The starting design was a 72-residue minibinder with three helices and a long loop, set against the proofreading thioesterase EntH.

Target: MSEHTATTPAASDRVYRPGVTPELSPAELAAACAEAGLTPELVAALGGAAISPLAQKMGLRFLELTAERAVATLPVAGNEQPVGLLHGGAHLVLAESLGSMAAKIHAGPDRNVVGVEISATHHRAVRSGLVTGTATAVHLGGTLVTHEVVMTDEQGRRLSTVRMTNMLLDAR

Starting design: SDAYEALLRGERPDGSGPFRTYMVDVPLPAGLVRAALSDDPSISDEERRARRRRLKDAAQKVFDEIEAAAAS

Predicted structure:
């Protein structure tokens, strides 16, 4: 049973999706990172970065995370567009998360990563199960980093193809 | 309390000081982005490097402003 303050509009007045998360305590954030597959070693390599509130809300889980290759999943449930298919934008959120974190691993803990472009082509709809995003490095440069991210359904069929480009800045 | 919490507060695992880096999107002029990411084969390597430098300079300026605002 949820508790609310008497004067604060309750979250129950909005349309909810699975994965909506209130602000987390440090312990809750650590648990959220562990659940999302961000081990302490990965968090250190990412310069202390945590799972983002959006990724946690959507149920994103990392399976593999290196500069050359990164893999994560996203459930269709909770991320649908109005007629019940996975929202096309969900592919881009998954790809952005994969690309930015893979780029950060390449950059090392001491360089900033900024997203500069993402583009997607959608090939096939999906209505249930998990979507797997597989990012492969196209270019791991000193300034620009580009990944191609291929989204597949549980049968391995290609759903979307995404290109994600990041730029590396130095820490001040 | 555990290994995650120190890291998520921005503390390096070897105790050598805080993490000072981020992953963010910053607003950038669309023309600079398009120019820097062009795969037009007629662009010389020198011009391609110059376009990337201009984009990097713009991104650094925006990032510095964001970082300064967060420190206040």
């Amino acid at each position: 049973m949820s508790e609310h303050t008497a004067t604060t509009p309750a979250a129950s007045d909005r349309v909810y999706r699975p994965g909506v998360t209130p602000e987390l305590s440090p312990a809750e954030l650590a648990a959220a990172c562990a659940e999302a597959g961000l081990t302490p070693e990965l968090v250190a390599a990412l310069g202390g970065a945590a799972i983002s509130p959006l990724a946690q809300k959507m149920g994103l889980r990392f399976l593999e995370l290196t500069a050359e290759r990164a893999v994560a999943t996203l459930p269709v449930a909770g991320n649908e567009q109005p007629v019940g298919l996975l929202h096309g934008g969900a592919h881009l959120v998954l790809a952005e998360s994969l690309g930015s974190m893979a780029a950060k691993i390449h950059a090392g803990p001491d360089r900033n990563v900024v997203g500069v472009e993402i583009s997607a082509t959608h090939h096939r709809a999906v209505r249930s199960g998990l979507v797997t995003g597989t990012a492969t490095a196209v270019h791991l440069g000193g300034t620009l980093v580009t990944h191609e991210v291929v989204m597949t359904d549980e049968q391995g069929r290609r759903l979307s193809t995404v290109r994600m480009t990041n730029m590396l800045l130095d820490a001040r | 309390s555990d290994a995650y919490e120190a890291l998520l507060r921005g503390e390096r695992p070897d105790g050598s000081g805080p993490f000072r880096t981020y992953m963010v999107d910053v607003p950038l002029p669309a023309g600079l982005v398009r120019a820097a990411l062009s795969d037009d084969p007629s662009i010389s390597d020198e011009e391609r490097r110059a376009r990337r430098r201009r984009l990097k300079d713009a991104a650094q300026k925006v990032f510095d402003e964001i970082e300064a605002a967060a420190a206040s």

Binder helix 1 lay on a largely nonpolar patch between target P26 and A44. The loop paired its backbone with the target strand at V113 and G115, while helices 2 and 3 covered target L144, M167 and L169. All structures and binding changes here were computed, and none was measured. Residues belong to the binder unless marked as the target's.

## Mutant 1

Y4F/F19I/A70L changed Y4, which rested on target A30, P40 and V43, F19, on target G47 and P109, and A70, which had no lasting contact. Predicted binding was about unchanged. F4 kept the same partners, suggesting the hydroxyl was dispensable, while I19 lost target P109. None of these substitutions was kept.

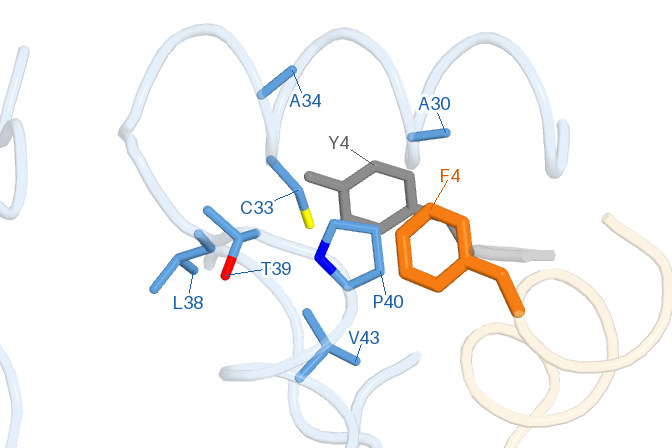
Y4F near target A30, P40 and V43, with the old side chain gray, the new one orange and target residues blue. Each close-up shows one of several predicted models, with close polar atoms joined by dashes; the discussion ignores those that don't recur across predictions.

## Mutant 2

L7R/Y22E/L55M/K56R altered L7 on target V43 and A44, Y22 in the backbone pairing, and L55 and K56 on target M167. It came out behind in the prediction. No reliable pose emerged, but a charged arginine on a nonpolar patch is a plausible cost.

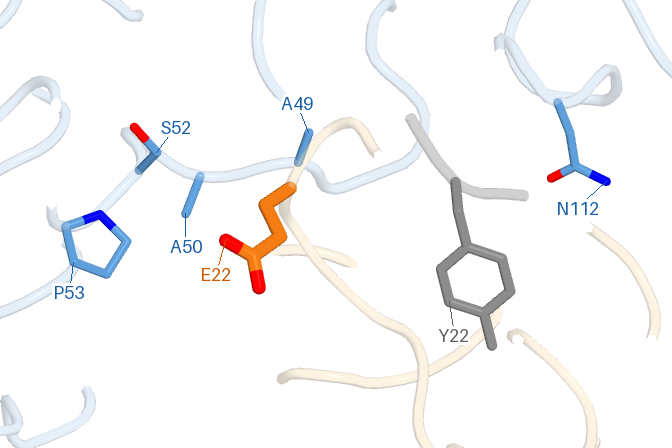
Y22E, overlaid on the earlier pose, with target A49, A50 and N112.

## Mutant 3

In D25T/V26F/V33W, D25 had hydrogen-bonded to the backbone of target G115, V26 had touched target V114, and V33 had grazed target V116. The modelled interface deteriorated sharply. Placement was uncertain, though aromatic rings may have been too bulky for these valine sites.

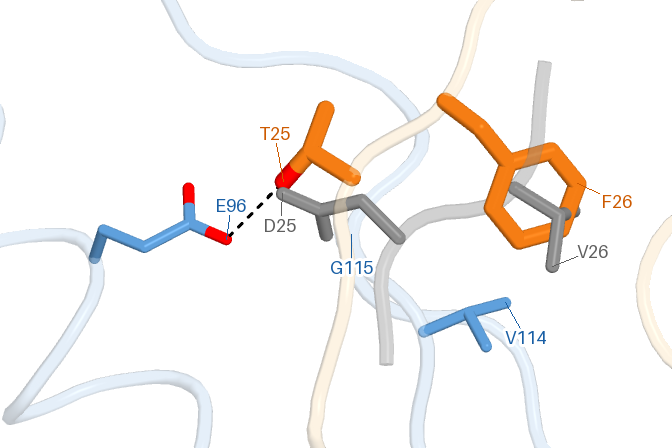
D25T/V26F beside target E96, V114 and G115.

## Mutant 4

R12P/V26E/F63Q replaced R12, salt-bridged to target D110, V26 on target V114, and F63 on target N112 and L169. This mutant was predicted to bind far worse and had no dependable pose. Polar groups facing valine and leucine may have shed water without finding new partners.

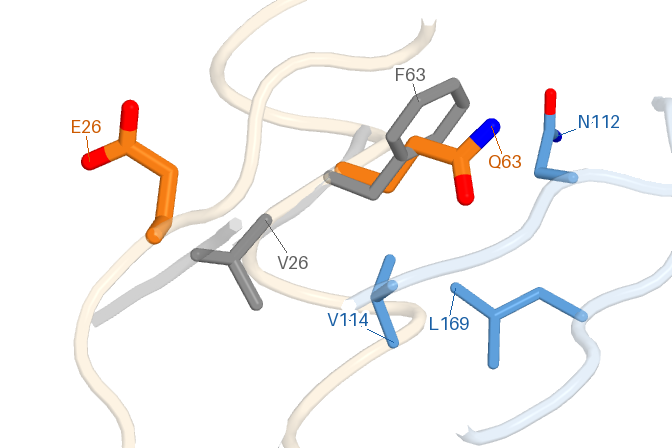
V26E/F63Q, overlaid on the earlier pose, with target N112, V114 and L169.

## Mutant 5

Y4M/L8V/M23S involved Y4 and L8, both against target A30, and M23, against target S100, M101 and K104. The prediction put it behind the working design. Its contacts could not be trusted, but all three side chains shrank, probably loosening the packing.

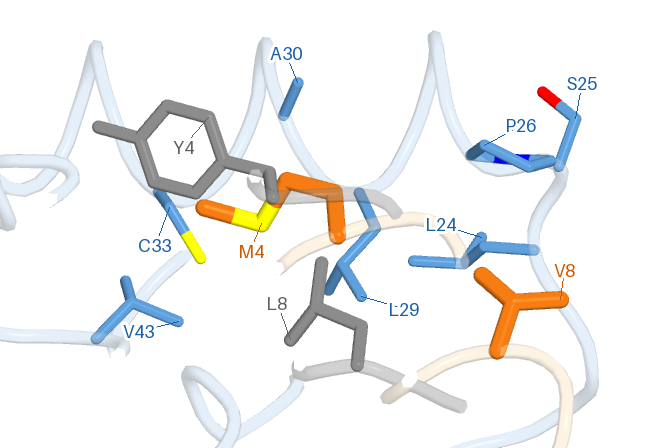
Y4M/L8V with target P26, L29, A30 and V43.

## Mutant 6

Y4R/L37I/F63L reached all three helices: Y4 on the nonpolar patch, L37 on target E117, L144 and T165, and F63 on target N112 and L169. Predicted binding worsened. With the pose unresolved, the charge at position 4 is only a suspect.

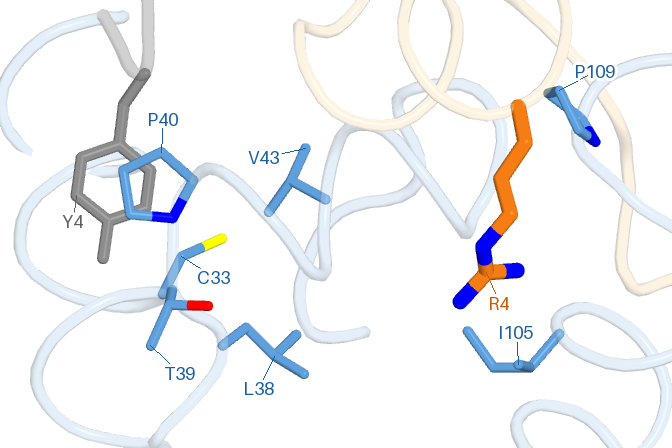
Y4R, overlaid on the earlier pose, with target C33, P40 and V43.

## Mutant 7

Y4F/F19H/M23F/Q60E revisited Y4, F19 by target G47 and M23 by target M101, adding Q60, which touched target L169. It fell behind in the prediction, without a clear placement. Y4F had been tolerated in mutant 1, which points tentatively to the other substitutions.

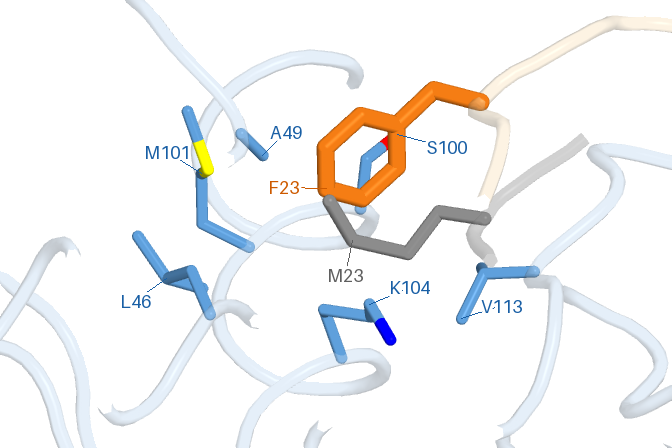
M23F among target L46, S100, M101 and K104.

## Mutant 8

Y4V/F19S/T21R/Y22N changed Y4 and F19 again, along with T21, hydrogen-bonded to target K104 and P109, and Y22, backbone-bonded to target N112 and V113. It came out about level in the prediction and was not kept. Positions 21 and 22 lost those bonds, but S19 bonded to the backbone of target G47 and the R20 backbone to target K104, perhaps compensating.

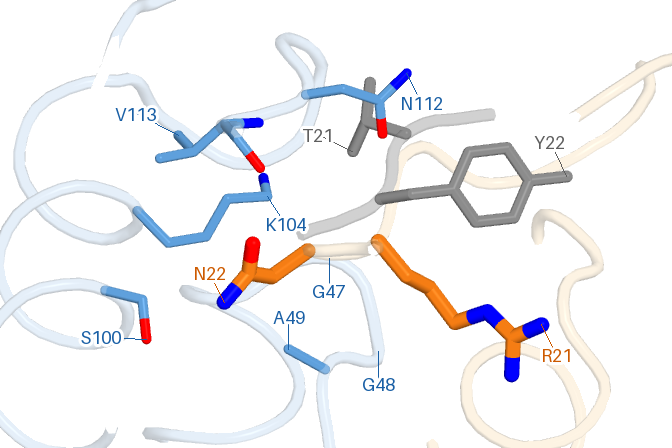
T21R/Y22N with target G48, K104, N112 and V113.

## Mutant 9

D25I/A59I/F63L replaced D25 at target G115, A59, which brushed target V114, M167 and L169, and nearby F63. The mutant was predicted to bind worse. Its pose was doubtful, but isoleucine may have crowded the space that alanine occupied.

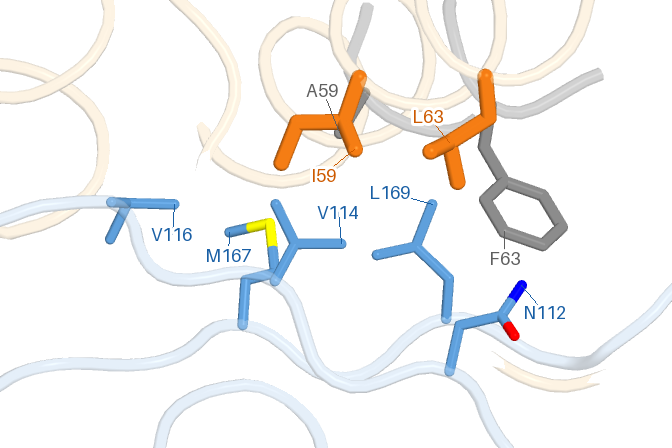
A59I/F63L with target V114, M167 and L169.

## Mutant 10

Y4V/E5R/V33L/A59G covered Y4 on the nonpolar patch, E5 on target P26, and the lightly engaged V33 and A59. The modelled interface deteriorated, leaving no trustworthy contacts. Y4V had been tolerated in mutant 8, so another cause seems likelier, such as glycine destabilizing helix 3.

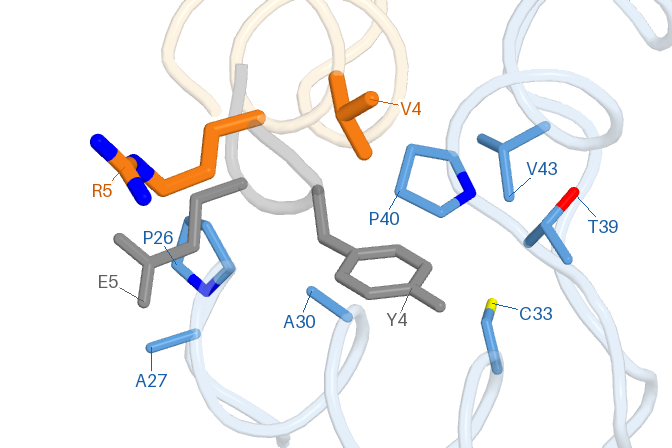
Y4V/E5R with target P26, A30, P40 and V43.

## Mutant 11

L7V/D25S/V33M changed the residues facing target V43 and A44, G115, and V116, respectively. Again the prediction was worse and the placement unsure. Valine's shorter reach and lower helix propensity may have contributed.

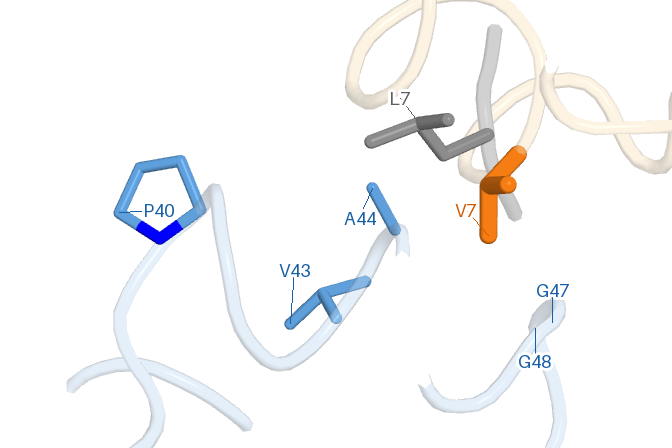
L7V beside target P40, V43 and A44.

## Mutant 12

T21S/Y22K/R52Y/F63I altered T21 and Y22, hydrogen-bonded around target K104 and V113, R52 on target L144, and F63 on target N112 and L169. It came out far ahead in the prediction and became the working design.

S21 kept threonine's hydrogen bonds and added one to the backbone of target R111, perhaps because losing the methyl let it sit closer. K22 preserved the backbone pairing. Y52 spread over target T143 and L144, a surface suited to a flat ring, and I63 retained target L169. Elsewhere, M23 gained target L46 and L37 gained target V116, while R12 lost its salt bridge and V26 its packing. No single substitution can take the credit.

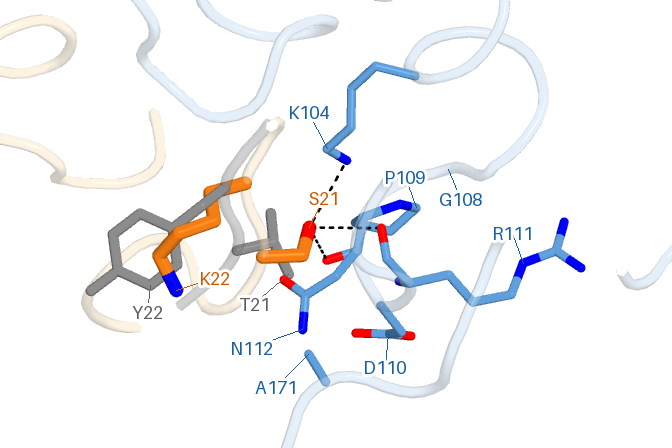
T21S/Y22K with target K104, P109, R111 and N112.

## Mutant 13

R20E/L37A/Y52F acted on the new working design, where R20 bonded to the backbone of target R172, L37 sat on target V116, E117 and L144, and Y52 on target T143 and L144. Predicted binding dropped steeply. F52 kept its partners, whereas E20 and A37 hardly reached the target, so the lost hydrogen bond and leucine packing are the likelier causes.

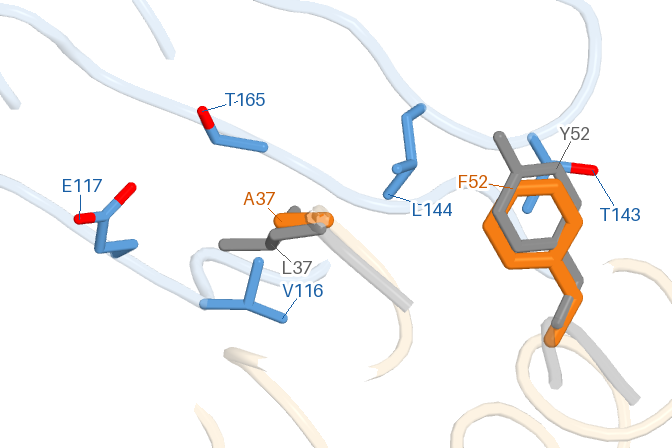
L37A/Y52F with target V116, E117, T143 and L144.

## Mutant 14

L8F/F19R/M23F replaced L8 on target L29, A30, C33 and A50, F19 on target A44, G47 and G48, and M23 on target L46, S100, M101 and K104. It finished far behind in the prediction. Both new rings found additional partners and R19 bonded to the backbone of target G47, so the contacts do not readily explain this. Extra bulk may have shifted helix 1, where A3 and Y4 lost some packing.

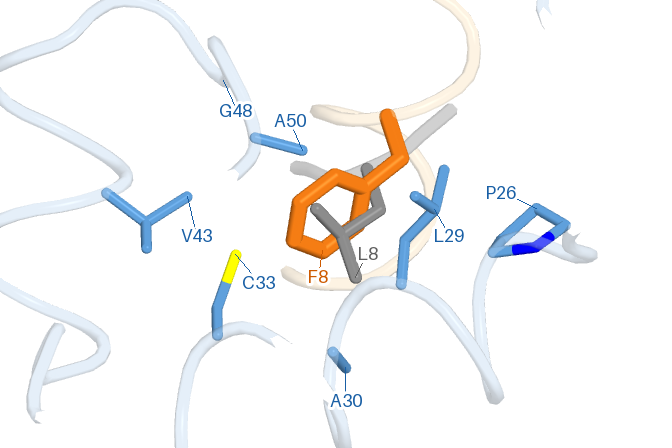
L8F among target P26, L29, A30, C33 and V43.

## Mutant 15

R12N/F19I/V62R changed R12, now only skimming target D110, F19 on target A44, G47 and G48, and V62, which had no persistent contact. The modelled interface improved, and all three substitutions were kept. N12 grazed target A44, I19 held target A44 and G47, and R62 stayed off the interface. These contacts explain little, and F19I had also appeared in the neutral mutant 1. Helix 1 may have settled differently, since Y4 traded some contacts for target P26 and L29.

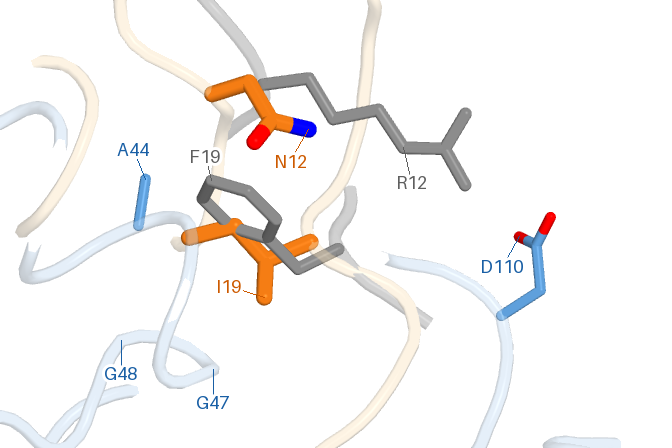
R12N/F19I with target A44, G47, G48 and D110.

## What the predictions favor

The best design overall was mutant 15, carrying R12N/F19I/T21S/Y22K/R52Y/V62R/F63I. It had a confidently modelled interface and was predicted to bind far better than the start.

Final design: SDAYEALLRGENPDGSGPIRSKMVDVPLPAGLVRAALSDDPSISDEERRARYRRLKDAAQKRIDEIEAAAAS

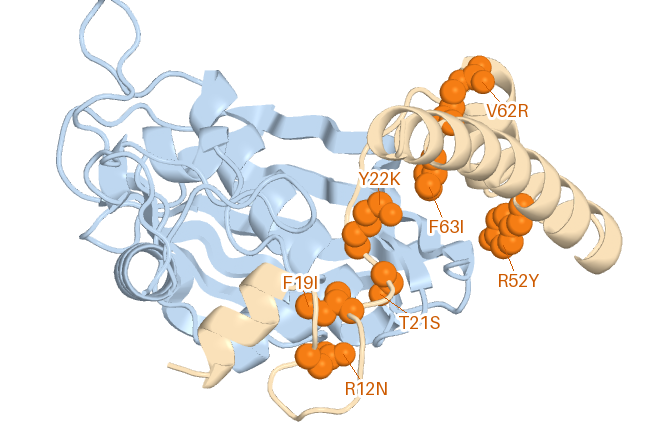
The final complex, with the target pale blue, the binder pale orange and side chains that differ from the start as orange spheres.

Because substitutions always came in groups, preferences at single positions are inferences. The predictions favor a loop whose backbone at positions 22 and 24 pairs with target V113, supported by a small hydroxyl side chain at 21 and a flexible methionine at 23. On one side, they favor an uncharged, hydrophobic residue at 4 and leucines at 7 and 8. On the other, they favor leucine at 37 and an aromatic ring at 52 over target L144.

They argue against charge on the nonpolar patches, larger side chains at 26 or 33, and shrinking L37. Every mutant replacing M23 or D25 also fell behind, so the predictions favor keeping both, even though D25 lies near the like charge of target E96.